# An antibody Fv against a cytochrome c domain

A phenylalanine on a surface loop was the most distinctive feature of the site this antibody Fv faced on its target, a cytochrome c domain-containing protein from Acidobacteriota. The structures and binding effects described here, however plausible, were computed and not measured.

Target sequence: MSTALTRLAAALAPLALAGALAAQGPSLDFEFFKTRVQPILLLKRPGHARCYVCHSTGTTFRIERLSAGATSWNDEQSRRNFDSVKRLVVPGDPLASRLLTHPLTPEAGGDPFHSGGKHWDSQSNPEWQTLADWVRGKKAAAK

Starting design: VH: EVQLLESGGGLVQPGGSLRLSCAASGFTVGSSLMSWVRQAPGKGLEWVSAIKPGTDDTYYADSVKGRFTISRDNSKNTLYLQMNSLRAEDTAVYYCAKIHTTYFYFEFWGQGTLVTVSS VL: DIQMTQSPSSLSASVGDRVTITCRASQSISRRLNWYQQKPGKAPKLLIYAANRLQSGVPSRFSGSGSGTDFTLTISSLQPEDFATYYCQQNYIAPLTFGQGTKVEIK

Predicted starting complex, target first:
Amino acid sequence: MSTALTRLAAALAPLALAGALAAQGPSLDFEFFKTRVQPILLLKRPGHARCYVCHSTGTTFRIERLSAGATSWNDEQSRRNFDSVKRLVVPGDPLASRLLTHPLTPEAGGDPFHSGGKHWDSQSNPEWQTLADWVRGKKAAAK
Amino acid sequence: EVQLLESGGGLVQPGGSLRLSCAASGFTVGSSLMSWVRQAPGKGLEWVSAIKPGTDDTYYADSVKGRFTISRDNSKNTLYLQMNSLRAEDTAVYYCAKIHTTYFYFEFWGQGTLVTVSS
Amino acid sequence: DIQMTQSPSSLSASVGDRVTITCRASQSISRRLNWYQQKPGKAPKLLIYAANRLQSGVPSRFSGSGSGTDFTLTISSLQPEDFATYYCQQNYIAPLTFGQGTKVEIK
């Protein structure tokens, strides 16, 4: 019996709402995305194209091109990137999120269909864990 | 309860076309990694195609590239396989399948629909 | 493309026997190997994923082992309901490919 909506749901009236909230997962933090996630998308890795190179021009999933001469996105561009990248995420569940499984090698839990390079060979990689932390709802440190 | 129900199989002449449908219930096709797998009579299993959720990137076996198109209609929760330029070697039972989001095995299967390509 | 070769193509065994089916990949697939059971007229059913992980609801007499190129499915004590064809399948990289199958017949 795998359904969570039994007579316990009535004793869980707040949990029925909590169950709905659990189904939604945590909210994704924009400041963490801007300051911790976006730099990873621009990072050049040995032997691999940046995520930016492939996804700023020629794919169905797109991130913003950088403005001429810029090394990072402005806030409006970052908000559009945030909205785009959220589509690859199941909030609260890194391993169900394509953002996290596309760039992993199959040995590390990645999907078999990613045509771009597999960037990480371990879930322990600090950059991968930063993406996973964002998906888990981690918030930017207070300034 | 997850269910997948294929339809649209039948007899068709070489060079003809068919569209297979797979009506799904118990989960959302649009948020799932979906696939077609076929089995010629008395033969083994052959992966045919897959479509990713969200961006709808599509993937095909070499034997069907350029002839088959996987697609979905999220409002009807239905997966499709458009088959053009059919050949005798396309004769098979076609299964609709859902691929597990984390472990990428074929998690749920329909019961199949038979396509026969014969003069 | 990764070719999957199963051995044997068929076998006959008695209830209670230990049955071993092997699967060889044409290149390393790490542990990205799944085993399915198919009975006549039915869709395949997953038994084992990630080489050795038993799917929920599958009897513990089924087990898998291997990594890299060589994999094994074992049925520790064959039961009458285990009469079926068994397929290995790699999900390391598309195109996803299956072995040709092993038919297990009960004597």
């Amino acid at each position: 019996m795998s359904t969570a909506l039994t007579r316990l749901a009535a004793a869980l009236a707040p949990l029925a709402l909590a169950g709905a909230l659990a189904a939604q997962g945590p909210s994704l933090d924009f400041e963490f995305f801007k300051t911790r996630v976006q730099p990873i998308l621009l990072l050049k890795r040995p032997g691999h194209a940046r995520c930016y190179v492939c996804h700023s021009t020629g794919t169905t999933f797109r991130i913003e091109r950088l403005s001429a001469g810029a090394t990072s996105w402005n806030d409006e561009q970052s908000r559009r990137n945030f909205d785009s990248v959220k589509r690859l995420v199941v909030p609260g569940d890194p391993l169900a999120s394509r953002l996290l499984t596309h760039p992993l090698t199959p040995e590390a839990g990645g999907d078999p269909f990613h045509s771009g390079g597999k960037h990480w060979d371990s879930q322990s990689n600090p950059e991968w864990q930063t993406l996973a932390d964002w998906v888990r709802g981690k918030k930017a440190a207070a300034k | 309860e997850v269910q997948l129900l294929e339809s649209g199989g039948g007899l068709v002449q070489p060079g003809g076309s068919l569209r297979l449908s797979c009506a799904a219930s118990g989960f959302t096709v649009g948020s799932s990694l979906m696939s077609w797998v076929r089995q010629a009579p008395g033969k083994g299993l052959e992966w045919v195609s897959a479509i990713k959720p969200g961006t709808d990137d599509t993937y095909y076996a070499d034997s069907v590239k350029g002839r088959f198109t996987i697609s979905r209609d999220n409002s009807k929760n239905t997966l499709y396989l458009q088959m053009n330029s059919l050949r005798a070697e396309d004769t098979a039972v076609y299964y609709c399948a859902k691929i597990h989001t984390t472990y990428f095995y074929f998690e749920f299967w329909g019961q199949g629909t038979l396509v026969t390509v014969s003069s | 493309d990764i070719q999957m070769t199963q051995s044997p193509s068929s076998l006959s065994a008695s209830v209670g026997d230990r049955v071993t089916i092997t699967c060889r990949a044409s290149q390393s697939i790490s542990r990205r190997l799944n085993w399915y059971q198919q009975k006549p007229g039915k869709a395949p059913k997953l038994l084992i994923y990630a080489a050795n992980r038993l799917q929920s609801g599958v009897p513990s007499r089924f087990s898998g082992s291997g990594s890299g190129t060589d994999f094994t499915l074992t049925i520790s004590s064959l039961q009458p309901e285990d009469f079926a064809t068994y397929y290995c399948q790699q999900n390391y990289i598309a195109p996803l490919t299956f072995g040709q199958g092993t038919k297990v017949e009960i004597k």

Residues are numbered sequentially along each chain, not by an antibody numbering scheme. Each candidate carried one substitution and was compared with the baseline, the best design up to that point.

## Around the target's Phe113 and Pro112

The first candidate changed heavy-chain Leu33 to Val in CDR-H1, where leucine lay against that phenylalanine, the target's Phe113. Applied to this binder, the substitution yielded equivalent predicted binding, and the baseline stood. Valine only grazed the ring, while heavy-chain Thr101 gained contact with the target's Ala96. With several other binder residues surrounding Phe113, leucine's contribution was probably dispensable.

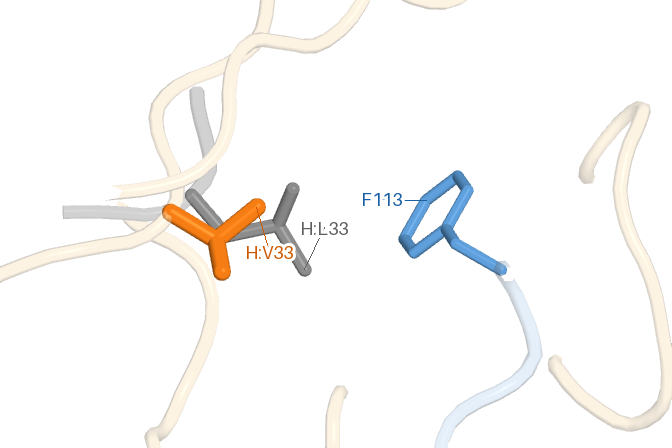
Heavy-chain Leu33 to Val beside the target's Phe113, with the old side chain in gray, the new one in orange and the target in blue. These views use one predicted model apiece and draw its polar contacts as dashes; the description keeps to bonds found in a majority of the models.

Heavy-chain Ile99, in CDR-H3, also touched the target's Phe113. Swapped into the baseline, Ile99 to Met did not appreciably alter modelled binding and was not kept. Methionine maintained the contact, suggesting that either hydrophobic side chain could serve.

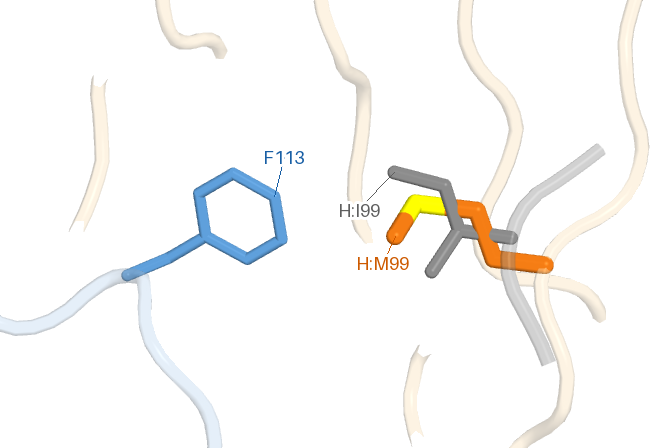
Heavy-chain Ile99 to Met beside the target's Phe113.

Light-chain Asn91, in CDR-L3, only brushed the target's Pro112. Relative to the baseline, Asn91 to Ile made the Fv a poorer predicted binder, and it was rejected. The complex could not be modelled with confidence, leaving the cause uncertain. Asparagine may have supported the loop's shape in a way that branched, nonpolar isoleucine could not.

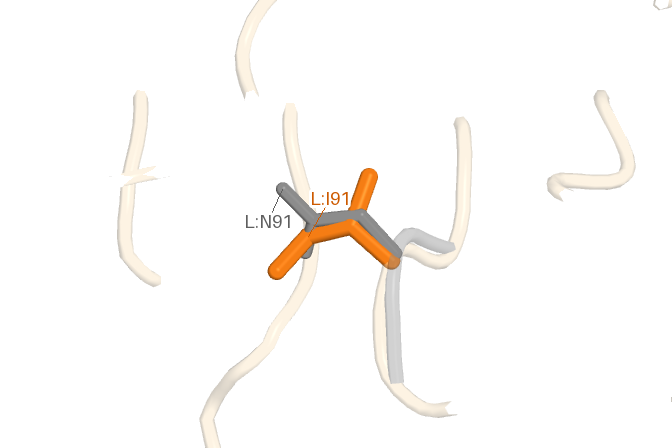
Light-chain Asn91 to Ile, laid onto the earlier design's pose, with no target residue close enough to be drawn.

## CDR-H2 near the target's Thr60 and Phe61

The next candidate changed heavy-chain Thr55, which rested on the target's Phe61, to Tyr. The predicted effect on binding was positive, and this became the baseline. Tyrosine kept Phe61, reached the target's Thr60, Arg87 and Leu88, and hydrogen-bonded to the backbone of its Ser84. The large ring and polar tip apparently bridged a loop and a helix that threonine was too short to span.

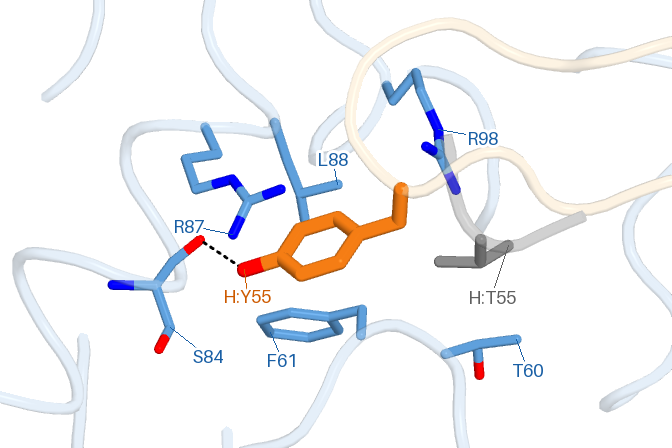
Heavy-chain Thr55 to Tyr among the target's Thr60, Phe61, Ser84, Arg87, Leu88 and Arg98.

Nearby, heavy-chain Asp57 formed a salt bridge with the target's Arg98. The Asp57 to Glu variant showed essentially unchanged computed binding, so aspartate stayed. Glutamate made the same bridge, suggesting that either length of acidic side chain fitted.

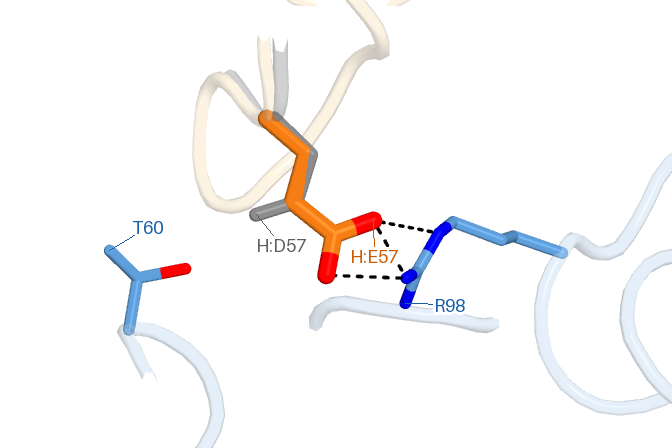
Heavy-chain Asp57 to Glu with the target's Thr60 and Arg98.

## Along the target's Pro106 to His114 stretch

Light-chain Ile93, in CDR-L3, made only glancing contact with the target's Pro112. Set side by side, the Ile93 to Arg variant and the baseline were predicted to bind about the same, and the baseline remained. Arginine skimmed the target's Pro112 and His114, and heavy-chain Tyr55 gained packing against its Ser84. The new positive charge evidently found no partner.

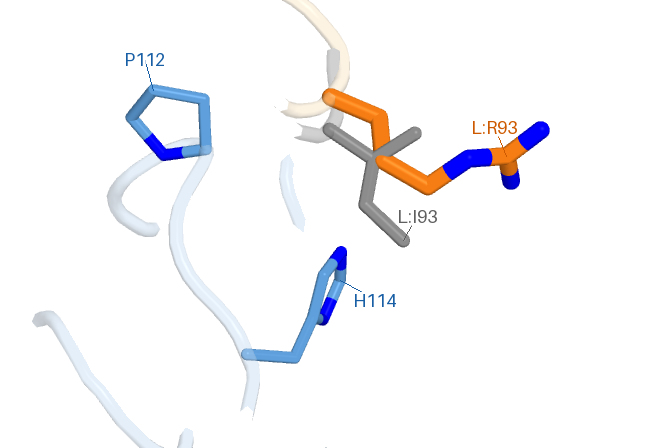
Light-chain Ile93 to Arg near the target's Pro112 and His114.

Its neighbor, light-chain Tyr92, lay against the target's Pro106 and Glu107 and hydrogen-bonded to the latter. Tyr92 to Val yielded a binder modelled as equivalent to the baseline and was not adopted. Valine retained Pro106 but lost Glu107, so the interactions with that glutamate probably contributed little.

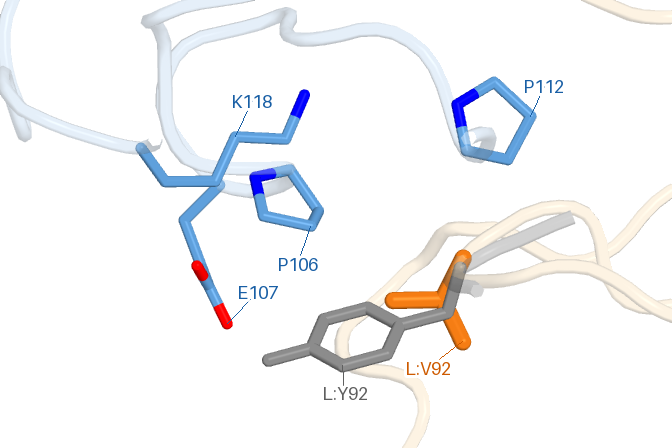
Light-chain Tyr92 to Val with the target's Pro106, Glu107, Pro112 and Lys118.

Another candidate changed light-chain Ile93, on the fringe of the target's Pro112, to Leu. This did not alter expected binding to any real extent, and isoleucine stayed. Like arginine, leucine merely grazed the target's Pro112 and His114, as would suit a peripheral position.

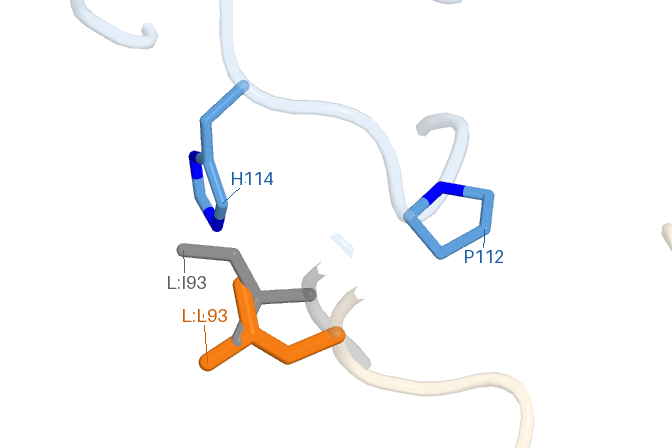
Light-chain Ile93 to Leu near the target's Pro112 and His114.

Heavy-chain Phe104, in CDR-H3, nestled against the target's Thr101, Gly110, Asp111 and Pro112. Relative to the baseline, Phe104 to Asn made the Fv a far poorer predicted binder, and it was discarded. No reliable arrangement of the complex emerged. A small polar amide presumably could not fill the space the ring had occupied, implying that this packing anchored the interface.

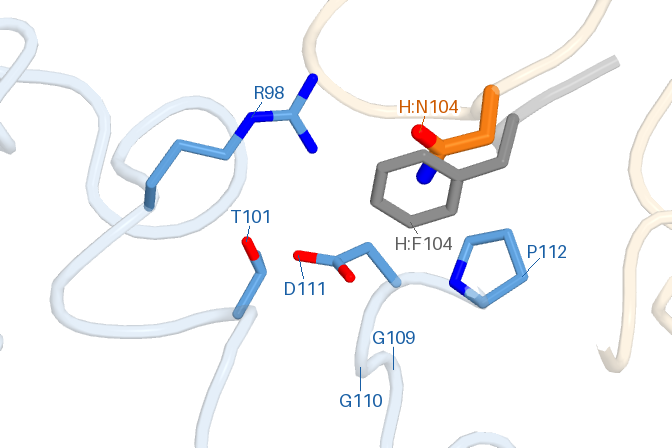
Heavy-chain Phe104 to Asn with the target's Arg98, Thr101, Gly109, Gly110, Asp111 and Pro112.

In CDR-L1, light-chain Ser30 touched the target's Glu107. The computed effect of Ser30 to Arg on binding was negative, so serine was retained. Yet arginine kept that contact and added a salt bridge to Glu107, and heavy-chain Tyr55 gained packing on the target's Ser84. These contacts did not explain the decline, though ion pairs at an interface's edge often fail to repay the cost of shedding water and fixing a flexible side chain.

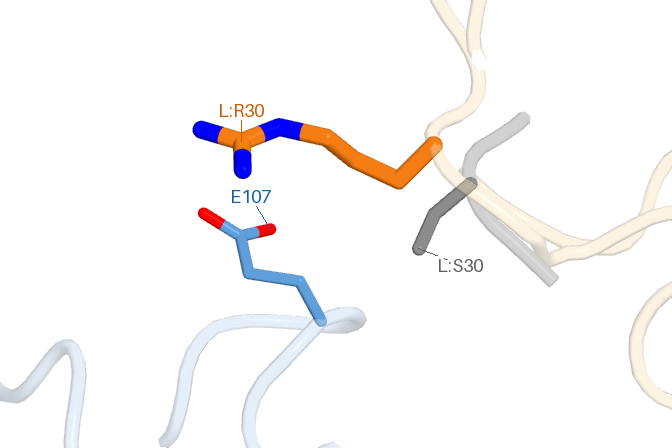
Light-chain Ser30 to Arg beside the target's Glu107.

## The flanks of the site at the target's Arg98 and His114

In the baseline, heavy-chain Pro53 of CDR-H2 scarcely reached the target's Arg98. The Pro53 to Tyr variant showed greatly improved predicted binding and became the baseline, with Tyr55 carried forward. The new tyrosine packed against the target's Leu88, Val90 and Arg98 and hydrogen-bonded to the backbone at Ala96 and Arg98, while its own backbone also bonded to Arg98.

Elsewhere, heavy-chain Thr102 gained packing and a hydrogen bond to the backbone at the target's Leu95, and heavy-chain Leu33 lost its packing on the target's Phe113. The gain most likely came from covering a hydrophobic patch that proline had left unused while satisfying the backbone groups beside it.

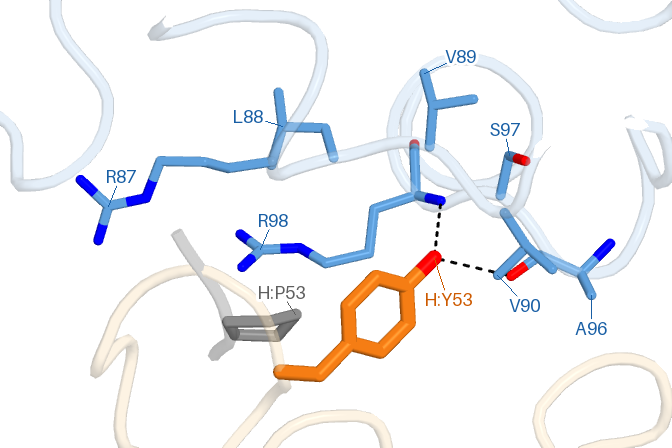
Heavy-chain Pro53 to Tyr among the target's Arg87, Leu88, Val89, Val90, Ala96, Ser97 and Arg98.

Light-chain Ile93, which now lay against the target's His114, was next changed to Glu. Between this variant and the baseline, predicted binding was about the same, and the substitution was not kept. Glutamate lost His114 and only brushed the target's Pro112. With hydrophobic, positive and negative side chains all tolerated, the position appeared to contribute little.

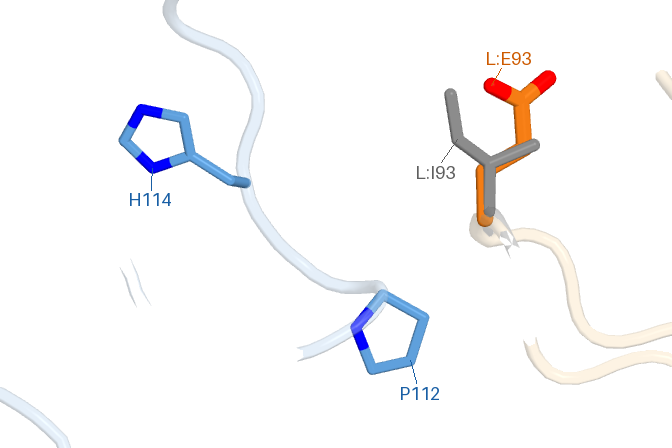
Light-chain Ile93 to Glu near the target's Pro112 and His114.

Heavy-chain Tyr55 still contacted the target's Thr60, Phe61, Arg87 and Leu88 and the backbone of its Ser84. Tyr55 to Asn yielded a looser binder in the model, so tyrosine remained. Asparagine kept Thr60 and Phe61 and hydrogen-bonded to the target's Arg98, but lost Ser84, Arg87 and Leu88. Heavy-chain Asp57 also lost a hydrogen bond to the target's Thr60, and light-chain Ser30 its contact with the target's Glu107. Like threonine, asparagine seemed too short to reach that helix.

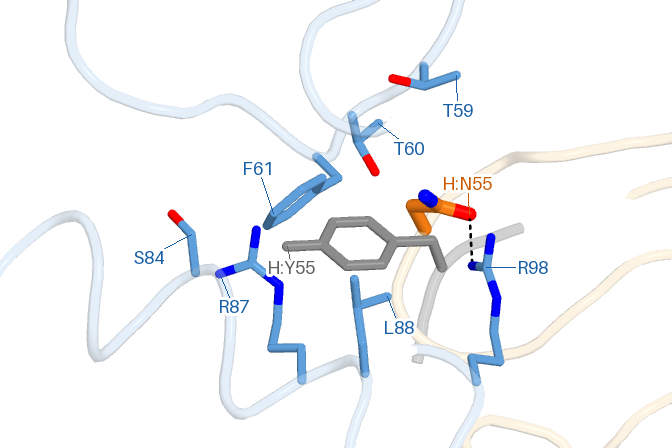
Heavy-chain Tyr55 to Asn with the target's Thr60, Phe61, Ser84, Arg87, Leu88 and Arg98.

Heavy-chain Lys52, in CDR-H2, formed a salt bridge with the target's Asp111, hydrogen-bonded to its His102 and touched its Phe113 and Arg98, bringing two positive charges close together. Swapped into the baseline, Lys52 to Thr boosted predicted binding and was kept. Threonine packed against and hydrogen-bonded to Arg98, giving up lysine's other contacts, and light-chain Ser30 lost contact with the target's Glu107. Replacing charge repulsion with a hydrogen bond probably outweighed those losses.

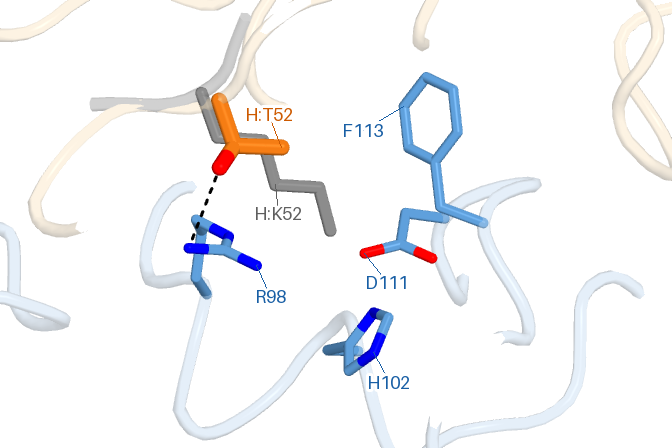
Heavy-chain Lys52 to Thr with the target's Arg98, His102, Asp111 and Phe113.

## The whole interface

The best design combined heavy-chain Lys52 to Thr, Pro53 to Tyr and Thr55 to Tyr, all in CDR-H2. Its interface was modelled with confidence, and it was predicted to bind far better than the starting design.

Final design: VH: EVQLLESGGGLVQPGGSLRLSCAASGFTVGSSLMSWVRQAPGKGLEWVSAITYGYDDTYYADSVKGRFTISRDNSKNTLYLQMNSLRAEDTAVYYCAKIHTTYFYFEFWGQGTLVTVSS VL: DIQMTQSPSSLSASVGDRVTITCRASQSISRRLNWYQQKPGKAPKLLIYAANRLQSGVPSRFSGSGSGTDFTLTISSLQPEDFATYYCQQNYIAPLTFGQGTKVEIK

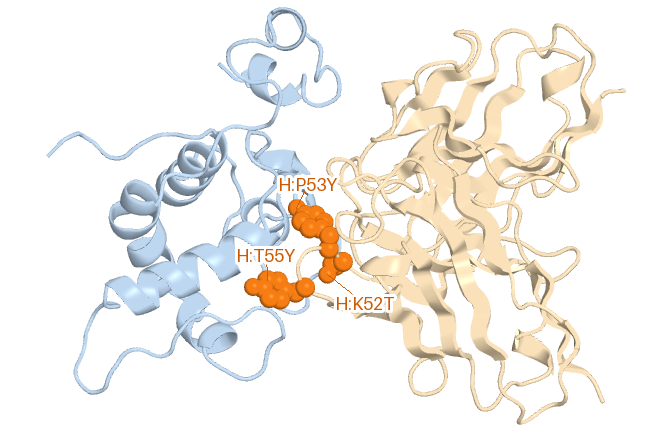
The final complex, with the target in pale blue, the binder in pale orange and the side chains that differ from the start as orange spheres.

The predictions favored large aromatic side chains at three heavy-chain positions: Tyr53 against the target's Leu88 and Arg98, Tyr55 spanning its Phe61 and Leu88, and Phe104 against its Thr101 and Gly110 to Pro112. Beside the target's Arg98, they favored a small, neutral hydrogen-bonding residue at heavy-chain 52 and accepted either acid at 57.

Heavy-chain Ala50 and Tyr59 and light-chain Ala94 packed around the target's Phe113, and light-chain Arg32 bonded to the target's backbone at Pro106 and Gly110, but none was varied. Heavy-chain 33 and 99 and light-chain 92 and 93 tolerated the substitutions tried. The predictions argued against small polar residues at heavy-chain 55 or 104, lysine at heavy-chain 52, isoleucine at light-chain 91, and arginine at light-chain 30 despite its salt bridge.